# Nanobody replacements against a DUF1488 protein

The target is a DUF1488 domain-containing protein from Paraburkholderia sp. PGU19.

Target sequence: MAASNELRIMRRGGDLFFNHVYDDTILMIQVTHECLADVFGSEGAPDQDVKTLQANLSAIVKVATEKALRGEASPIRVTVADF

Starting nanobody, numbered sequentially along the chain: QVQLVESGGGSVQAGGSLRLSCAASGNTISNYNFGWFRQAPGKEREGVAALITMMEEAYYADSVKGRFTVSLDNAKNTVYLQMNSLKPEDTALYYCAAVNPRRPSISLKTSTFDYWGQGTQVTVSA

All structures and binding effects here are computed predictions, not measurements.

## 1. E57D, P104I, S107I

Problem: In the binder's CDR2 loop, E57 hydrogen-bonds to target N19. In CDR3, P104 grazes the target's G71–S74 loop, and S107 grazes target D24 and T25. How do these replacements fare?

Solution: The mutant ranks lower, with no reliable binding pose. The shorter aspartate may fail to reach N19, but the three effects cannot be separated.

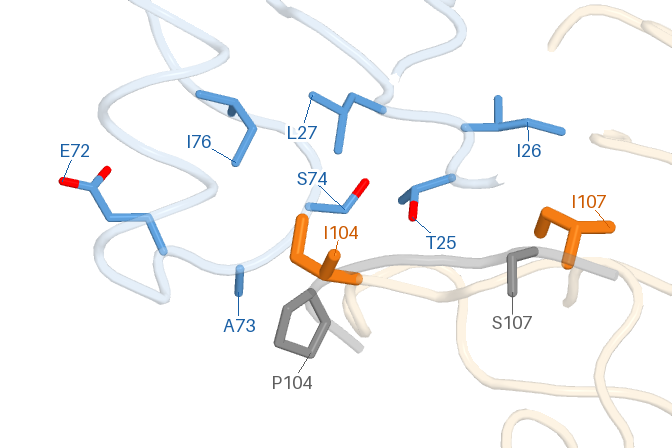
P104I and S107I near target T25–L27 and E72–S74, with old side chains gray, new ones orange and target residues blue. The close-ups each come from a single predicted structure, whose polar contacts are dashed; the text goes by what most predictions agree on, which may be fewer bonds.

## 2. I52L, M54L, L108I

Problem: Binder I52 rests on target N19 and I26, M54 on target M10, R12, F17 and M28, and L108 on target M1. Are these conservative replacements tolerated?

Solution: They are predicted to diminish binding, and the pose is uncertain. All remain hydrophobic, so side-chain shape may matter.

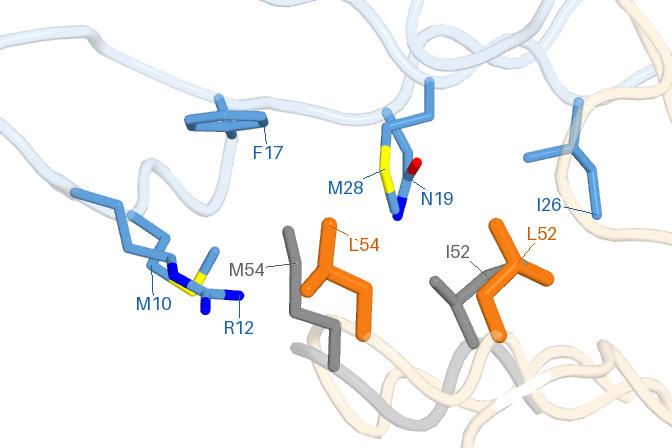
M54L and I52L near target M10, F17, N19 and I26.

## 3. S107G

Problem: Binder S107 only brushes target D24 and T25. What does removing its side chain do?

Solution: The ranking is essentially unchanged, and the parent sequence stays. Glycine grazes target D24–I26, while binder M55 stops packing against target R8. The serine hydroxyl apparently contributes little.

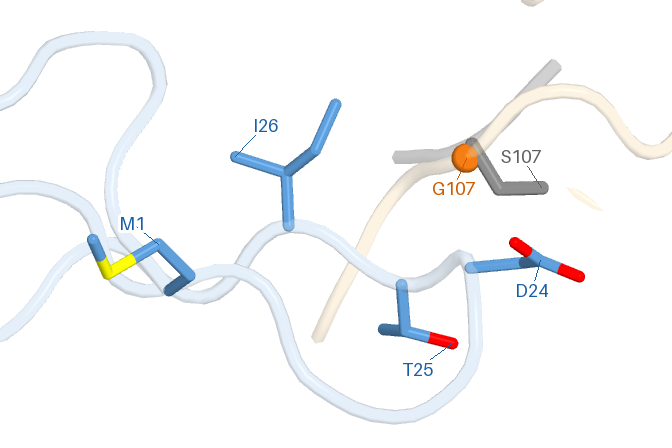
S107G near target D24, T25 and I26.

## 4. M54W, R103N, P104N

Problem: Binder M54 lies on the target strands around F17, while R103 and P104 skim the target's G71–S74 loop. What follows from replacing all three?

Solution: A large predicted loss results, with no dependable pose. Rigid, bulky tryptophan may not fit where flexible methionine does, though either asparagine could also be responsible.

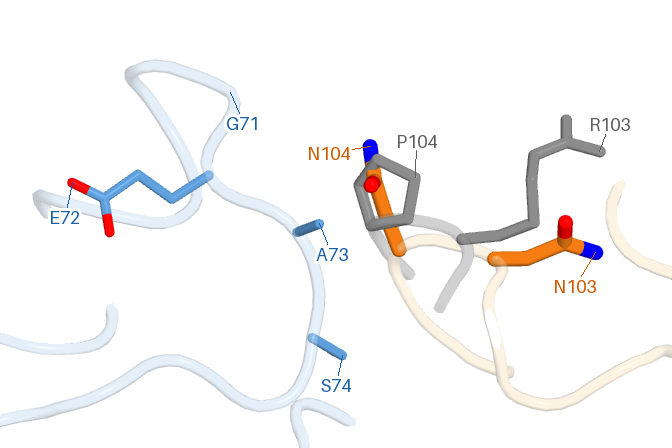
P104N and R103N near target G71–S74.

## 5. E57S, Y59M, I106F

Problem: Binder E57 bonds to target N19, Y59 contacts target M1, A3, V21 and I26, and I106 meets target I26 through packing and a backbone hydrogen bond. How does this mutant compare?

Solution: It is inferior by the score and cannot be placed confidently. Serine's short reach, the lost ring at 59 or the added bulk at 106 might each contribute.

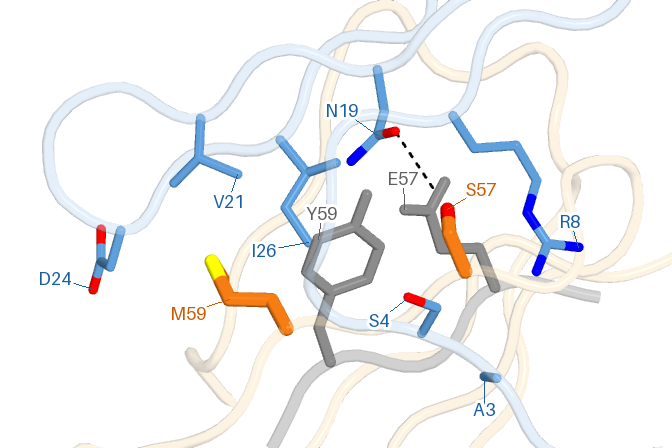
Y59M and E57S near target N19, V21 and I26.

## 6. L108F

Problem: Binder L108 leans on target M1. What does an aromatic ring do here?

Solution: The replacement is predicted to diminish binding, leaving the pose unresolved. A flat ring may suit this edge of the interface less than leucine does.

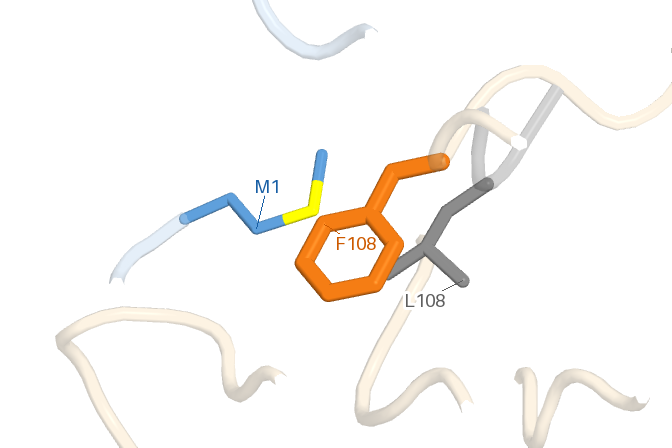
L108F beside target M1.

## 7. Y59R

Problem: Binder Y59 covers target M1, A3, V21 and I26. Can arginine do the same job?

Solution: This mutant ranks far lower and has no convincing pose. Putting a charge against these nonpolar side chains, while giving up the ring, is the likely cost.

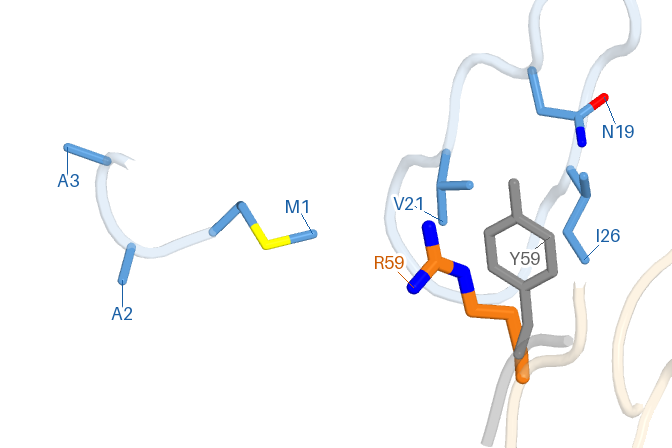
Y59R near target M1, A3, V21 and I26.

## 8. R102Y

Problem: Binder R102, in CDR3, hardly meets target A73 and S74. Does tyrosine change anything?

Solution: The two rank about level, so the parent sequence stays. Tyrosine only skims target A73–P75, suggesting that neither side chain contributes much.

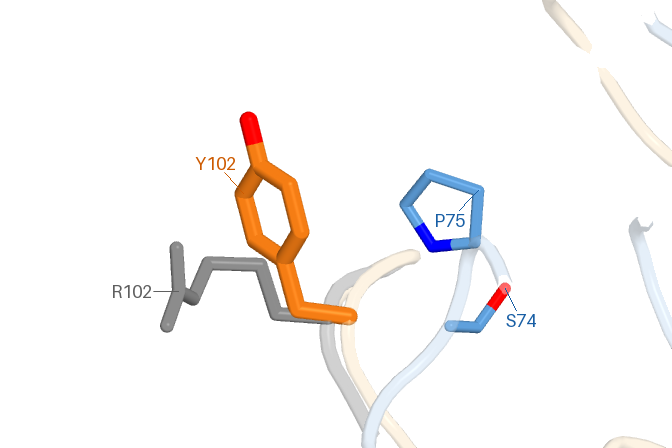
R102Y near target S74 and P75.

## 9. S107K

Problem: Binder S107 sits at the fringe of target D24 and T25. What does a long, positive side chain do?

Solution: It brings a predicted gain, and the mutant becomes the parent sequence. K107 packs against and hydrogen-bonds to target T25. Binder Y59 gains a bond to target N19 and P104 contacts target G71, while Y59 leaves target A3 and I106 stops packing on target I26. The benefit may come from this wider resettling.

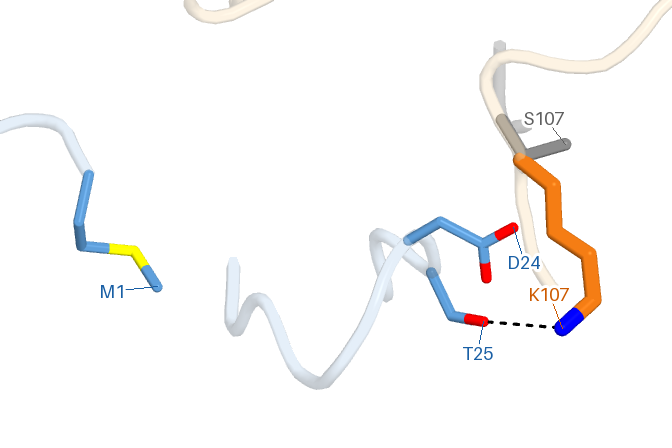
S107K near target D24 and T25.

## 10. P104Q

Problem: Binder P104 now rests against target G71 and E72. How does glutamine fare?

Solution: It is far inferior by the score, with no trustworthy pose. Proline restricts the backbone and may be holding CDR3 in shape in this parent sequence.

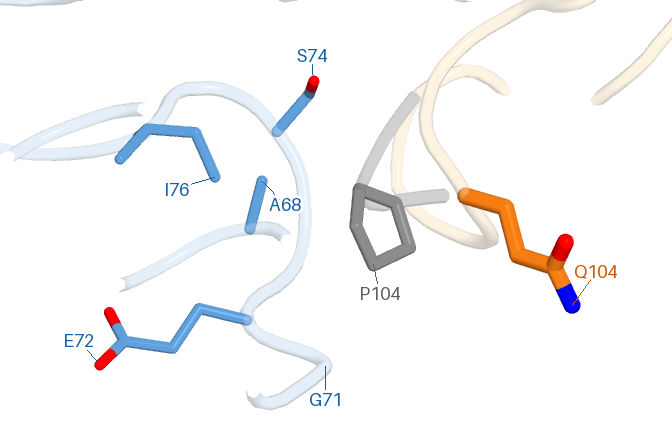
P104Q near target A68, G71, E72 and S74.

## 11. L108H

Problem: Binder L108 now just brushes target D24. Does its identity matter?

Solution: Histidine ranks lower. It makes no lasting target contact, binder P104 leaves target G71 and E72, and I106 loses its backbone bond to target I26. Leucine may support the loop's shape, which would also fit the L108F result.

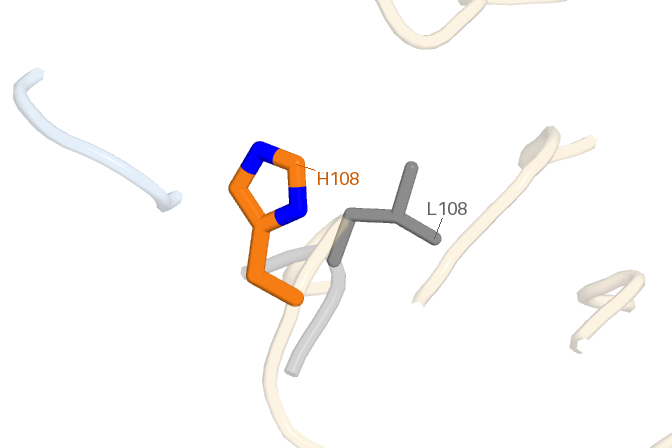
L108H, with no target residue close enough to draw.

## 12. K107H

Problem: Binder K107 packs against and hydrogen-bonds to target T25. Can histidine substitute?

Solution: The replacement is predicted to diminish binding sharply. H107 keeps both interactions, but binder P104 loses target G71 and E72. The local contacts do not explain the drop, though the ring may shift CDR3.

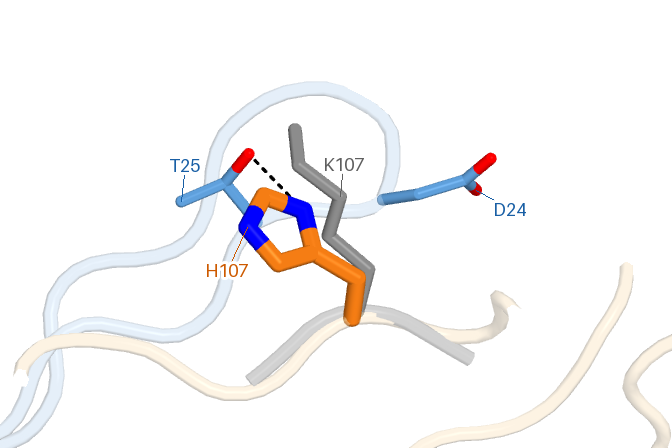
K107H near target D24 and T25.

## 13. Y59F, P104Q, S105G

Problem: Binder Y59 bonds to target N19 and covers target V21 and I26. P104 touches target G71 and E72, and S105 grazes target T25–L27. What do these replacements do together?

Solution: They are predicted to boost binding, and all three enter the parent sequence. F59 packs on target N19, V21 and I26. Q104 touches target G71 and hydrogen-bonds to the backbone of helical target A68, while G105 still barely meets the target. Binder I106 regains its packing on target I26, and K107 loses its bond to target T25.

P104Q alone ranks far lower, so context matters. Glycine's flexibility might let glutamine reach A68, but Y59F could also contribute.

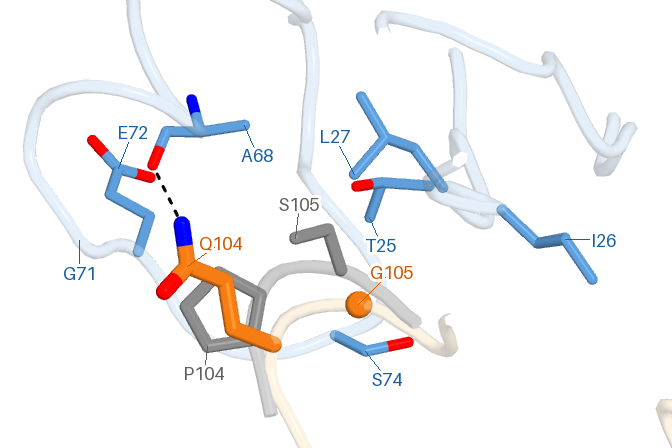
P104Q and S105G near target T25–L27, A68 and G71.

## 14. R102L, Q104W, G105V

Problem: Binder R102 skims target A73 and S74, Q104 bonds to target A68, and G105 grazes target T25–L27. How do three hydrophobic replacements compare?

Solution: The predicted loss is large. L102 remains peripheral, while W104 packs on target T25, L27, A68 and S74 and bonds to the backbone of target E72. V105 takes over binder I106's packing and backbone bond with target I26, and K107 trades target T25 for a backbone bond to target D24. CDR3 seems to slip along the target strand, which may outweigh the new contacts.

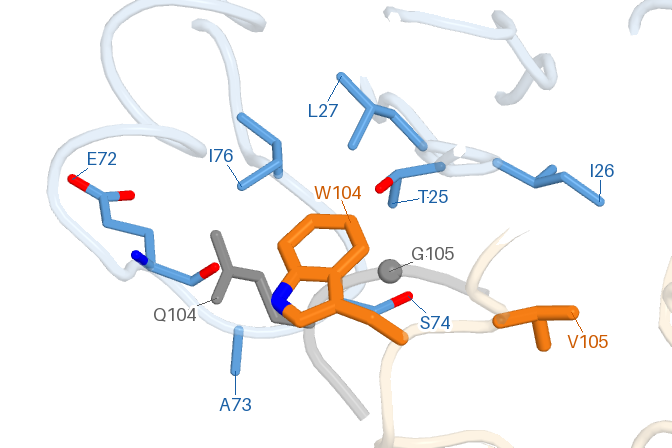
Q104W and G105V near target T25–L27 and E72–S74.

## 15. M54K, R102I, I106H

Problem: Binder M54 contacts target M10, F17 and M28, R102 skims target A73 and S74, and I106 packs and pairs with target I26. What is the combined effect?

Solution: The mutant ranks much lower and lacks a credible pose. Lysine and histidine bring polar groups to hydrophobic contacts, a plausible cause, though no replacement is isolated.

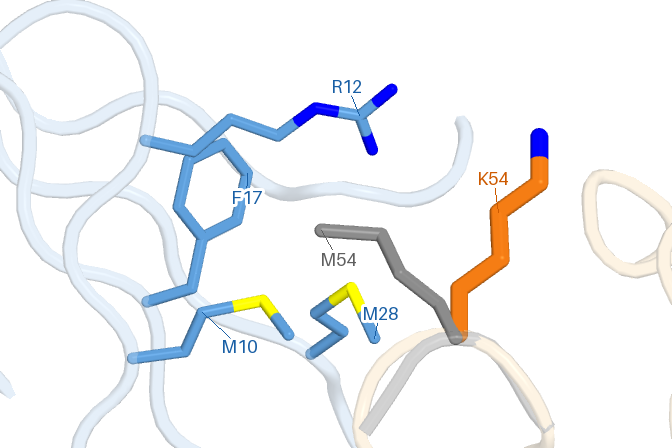
M54K near target M10, R12, F17 and M28, with the mutant laid onto the parent sequence's pose.

## 16. K107G

Problem: Binder K107 still packs on target T25. What happens without its side chain?

Solution: The mutant is superior by the score and becomes the parent sequence. G107 merely brushes target D24 and T25. Binder Q104 gains packing on target A68, while I106 loses packing on target I26. Since S107G is neutral in the starting design, the extra flexibility may help only in the remodelled loop.

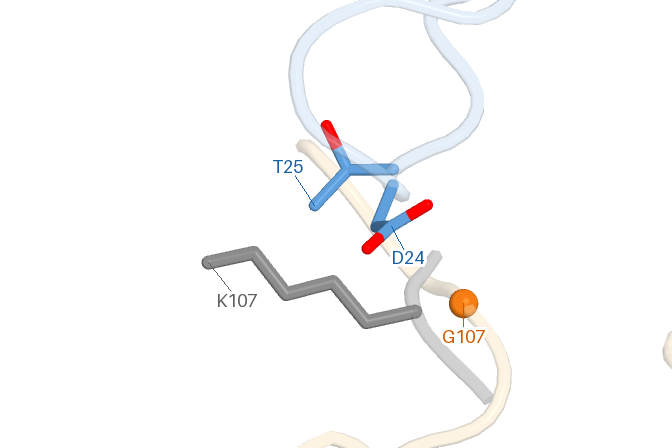
K107G near target D24 and T25.

## 17. R103T

Problem: Binder R103 scarcely touches target S74. Can threonine replace it?

Solution: A large predicted loss follows. T103 is equally peripheral and binder I106 regains packing on target I26, but R102 loses a backbone bond to target S74 and Q104 loses its hold on target A68. Beta-branched threonine may bend the loop away from those partners.

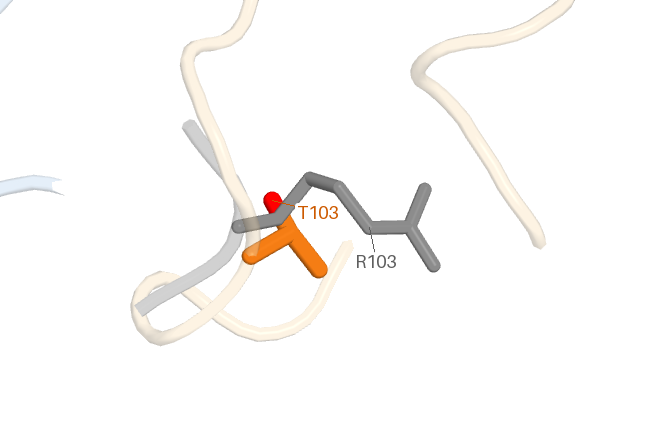
R103T, with no target residue close enough to draw.

## What this target wants

Mutant 16 is the best overall. It carries Y59F, P104Q, S105G and S107G, ranks far higher than the start and has a confidently predicted interface.

Final sequence: QVQLVESGGGSVQAGGSLRLSCAASGNTISNYNFGWFRQAPGKEREGVAALITMMEEAFYADSVKGRFTVSLDNAKNTVYLQMNSLKPEDTALYYCAAVNPRRQGIGLKTSTFDYWGQGTQVTVSA

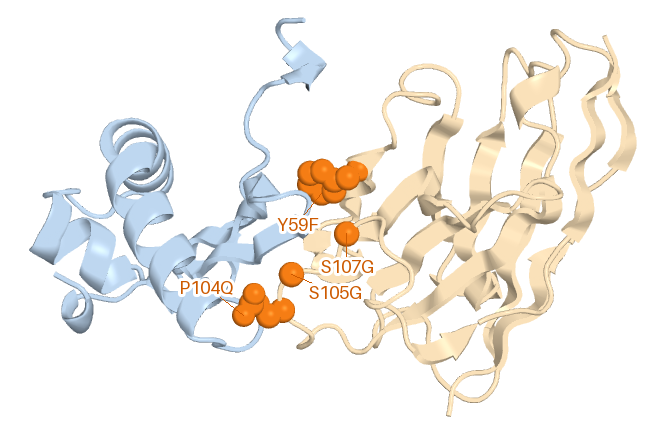
The final complex, with the target pale blue, the binder pale orange and side chains that differ from the start as orange spheres.

In CDR2, the predictions favor hydrophobic cover for the target's strands: methionines at 54 and 55 over target M10, F17 and M28, I52 against target N19 and I26, and an aromatic ring at 59 over target V21 and I26. Binder E57 supplies a hydrogen bond to target N19, and M55 and E56 hold target R8 through backbone bonds.

In CDR3, they favor a loop that pairs backbones, binder R102 with target S74 and I106 with target I26. Glutamine at 104 bonds to the backbone of target A68 and E72, and is favored in the company of F59 and G105, with glycine at 107 adding a further predicted gain.

The predictions argue against arginine at 59, threonine at 103, histidine at 107, and phenylalanine or histidine at 108. Less certainly, because these come only in combinations, they disfavor replacing M54 or I106 and adding hydrophobic bulk at 104 and 105.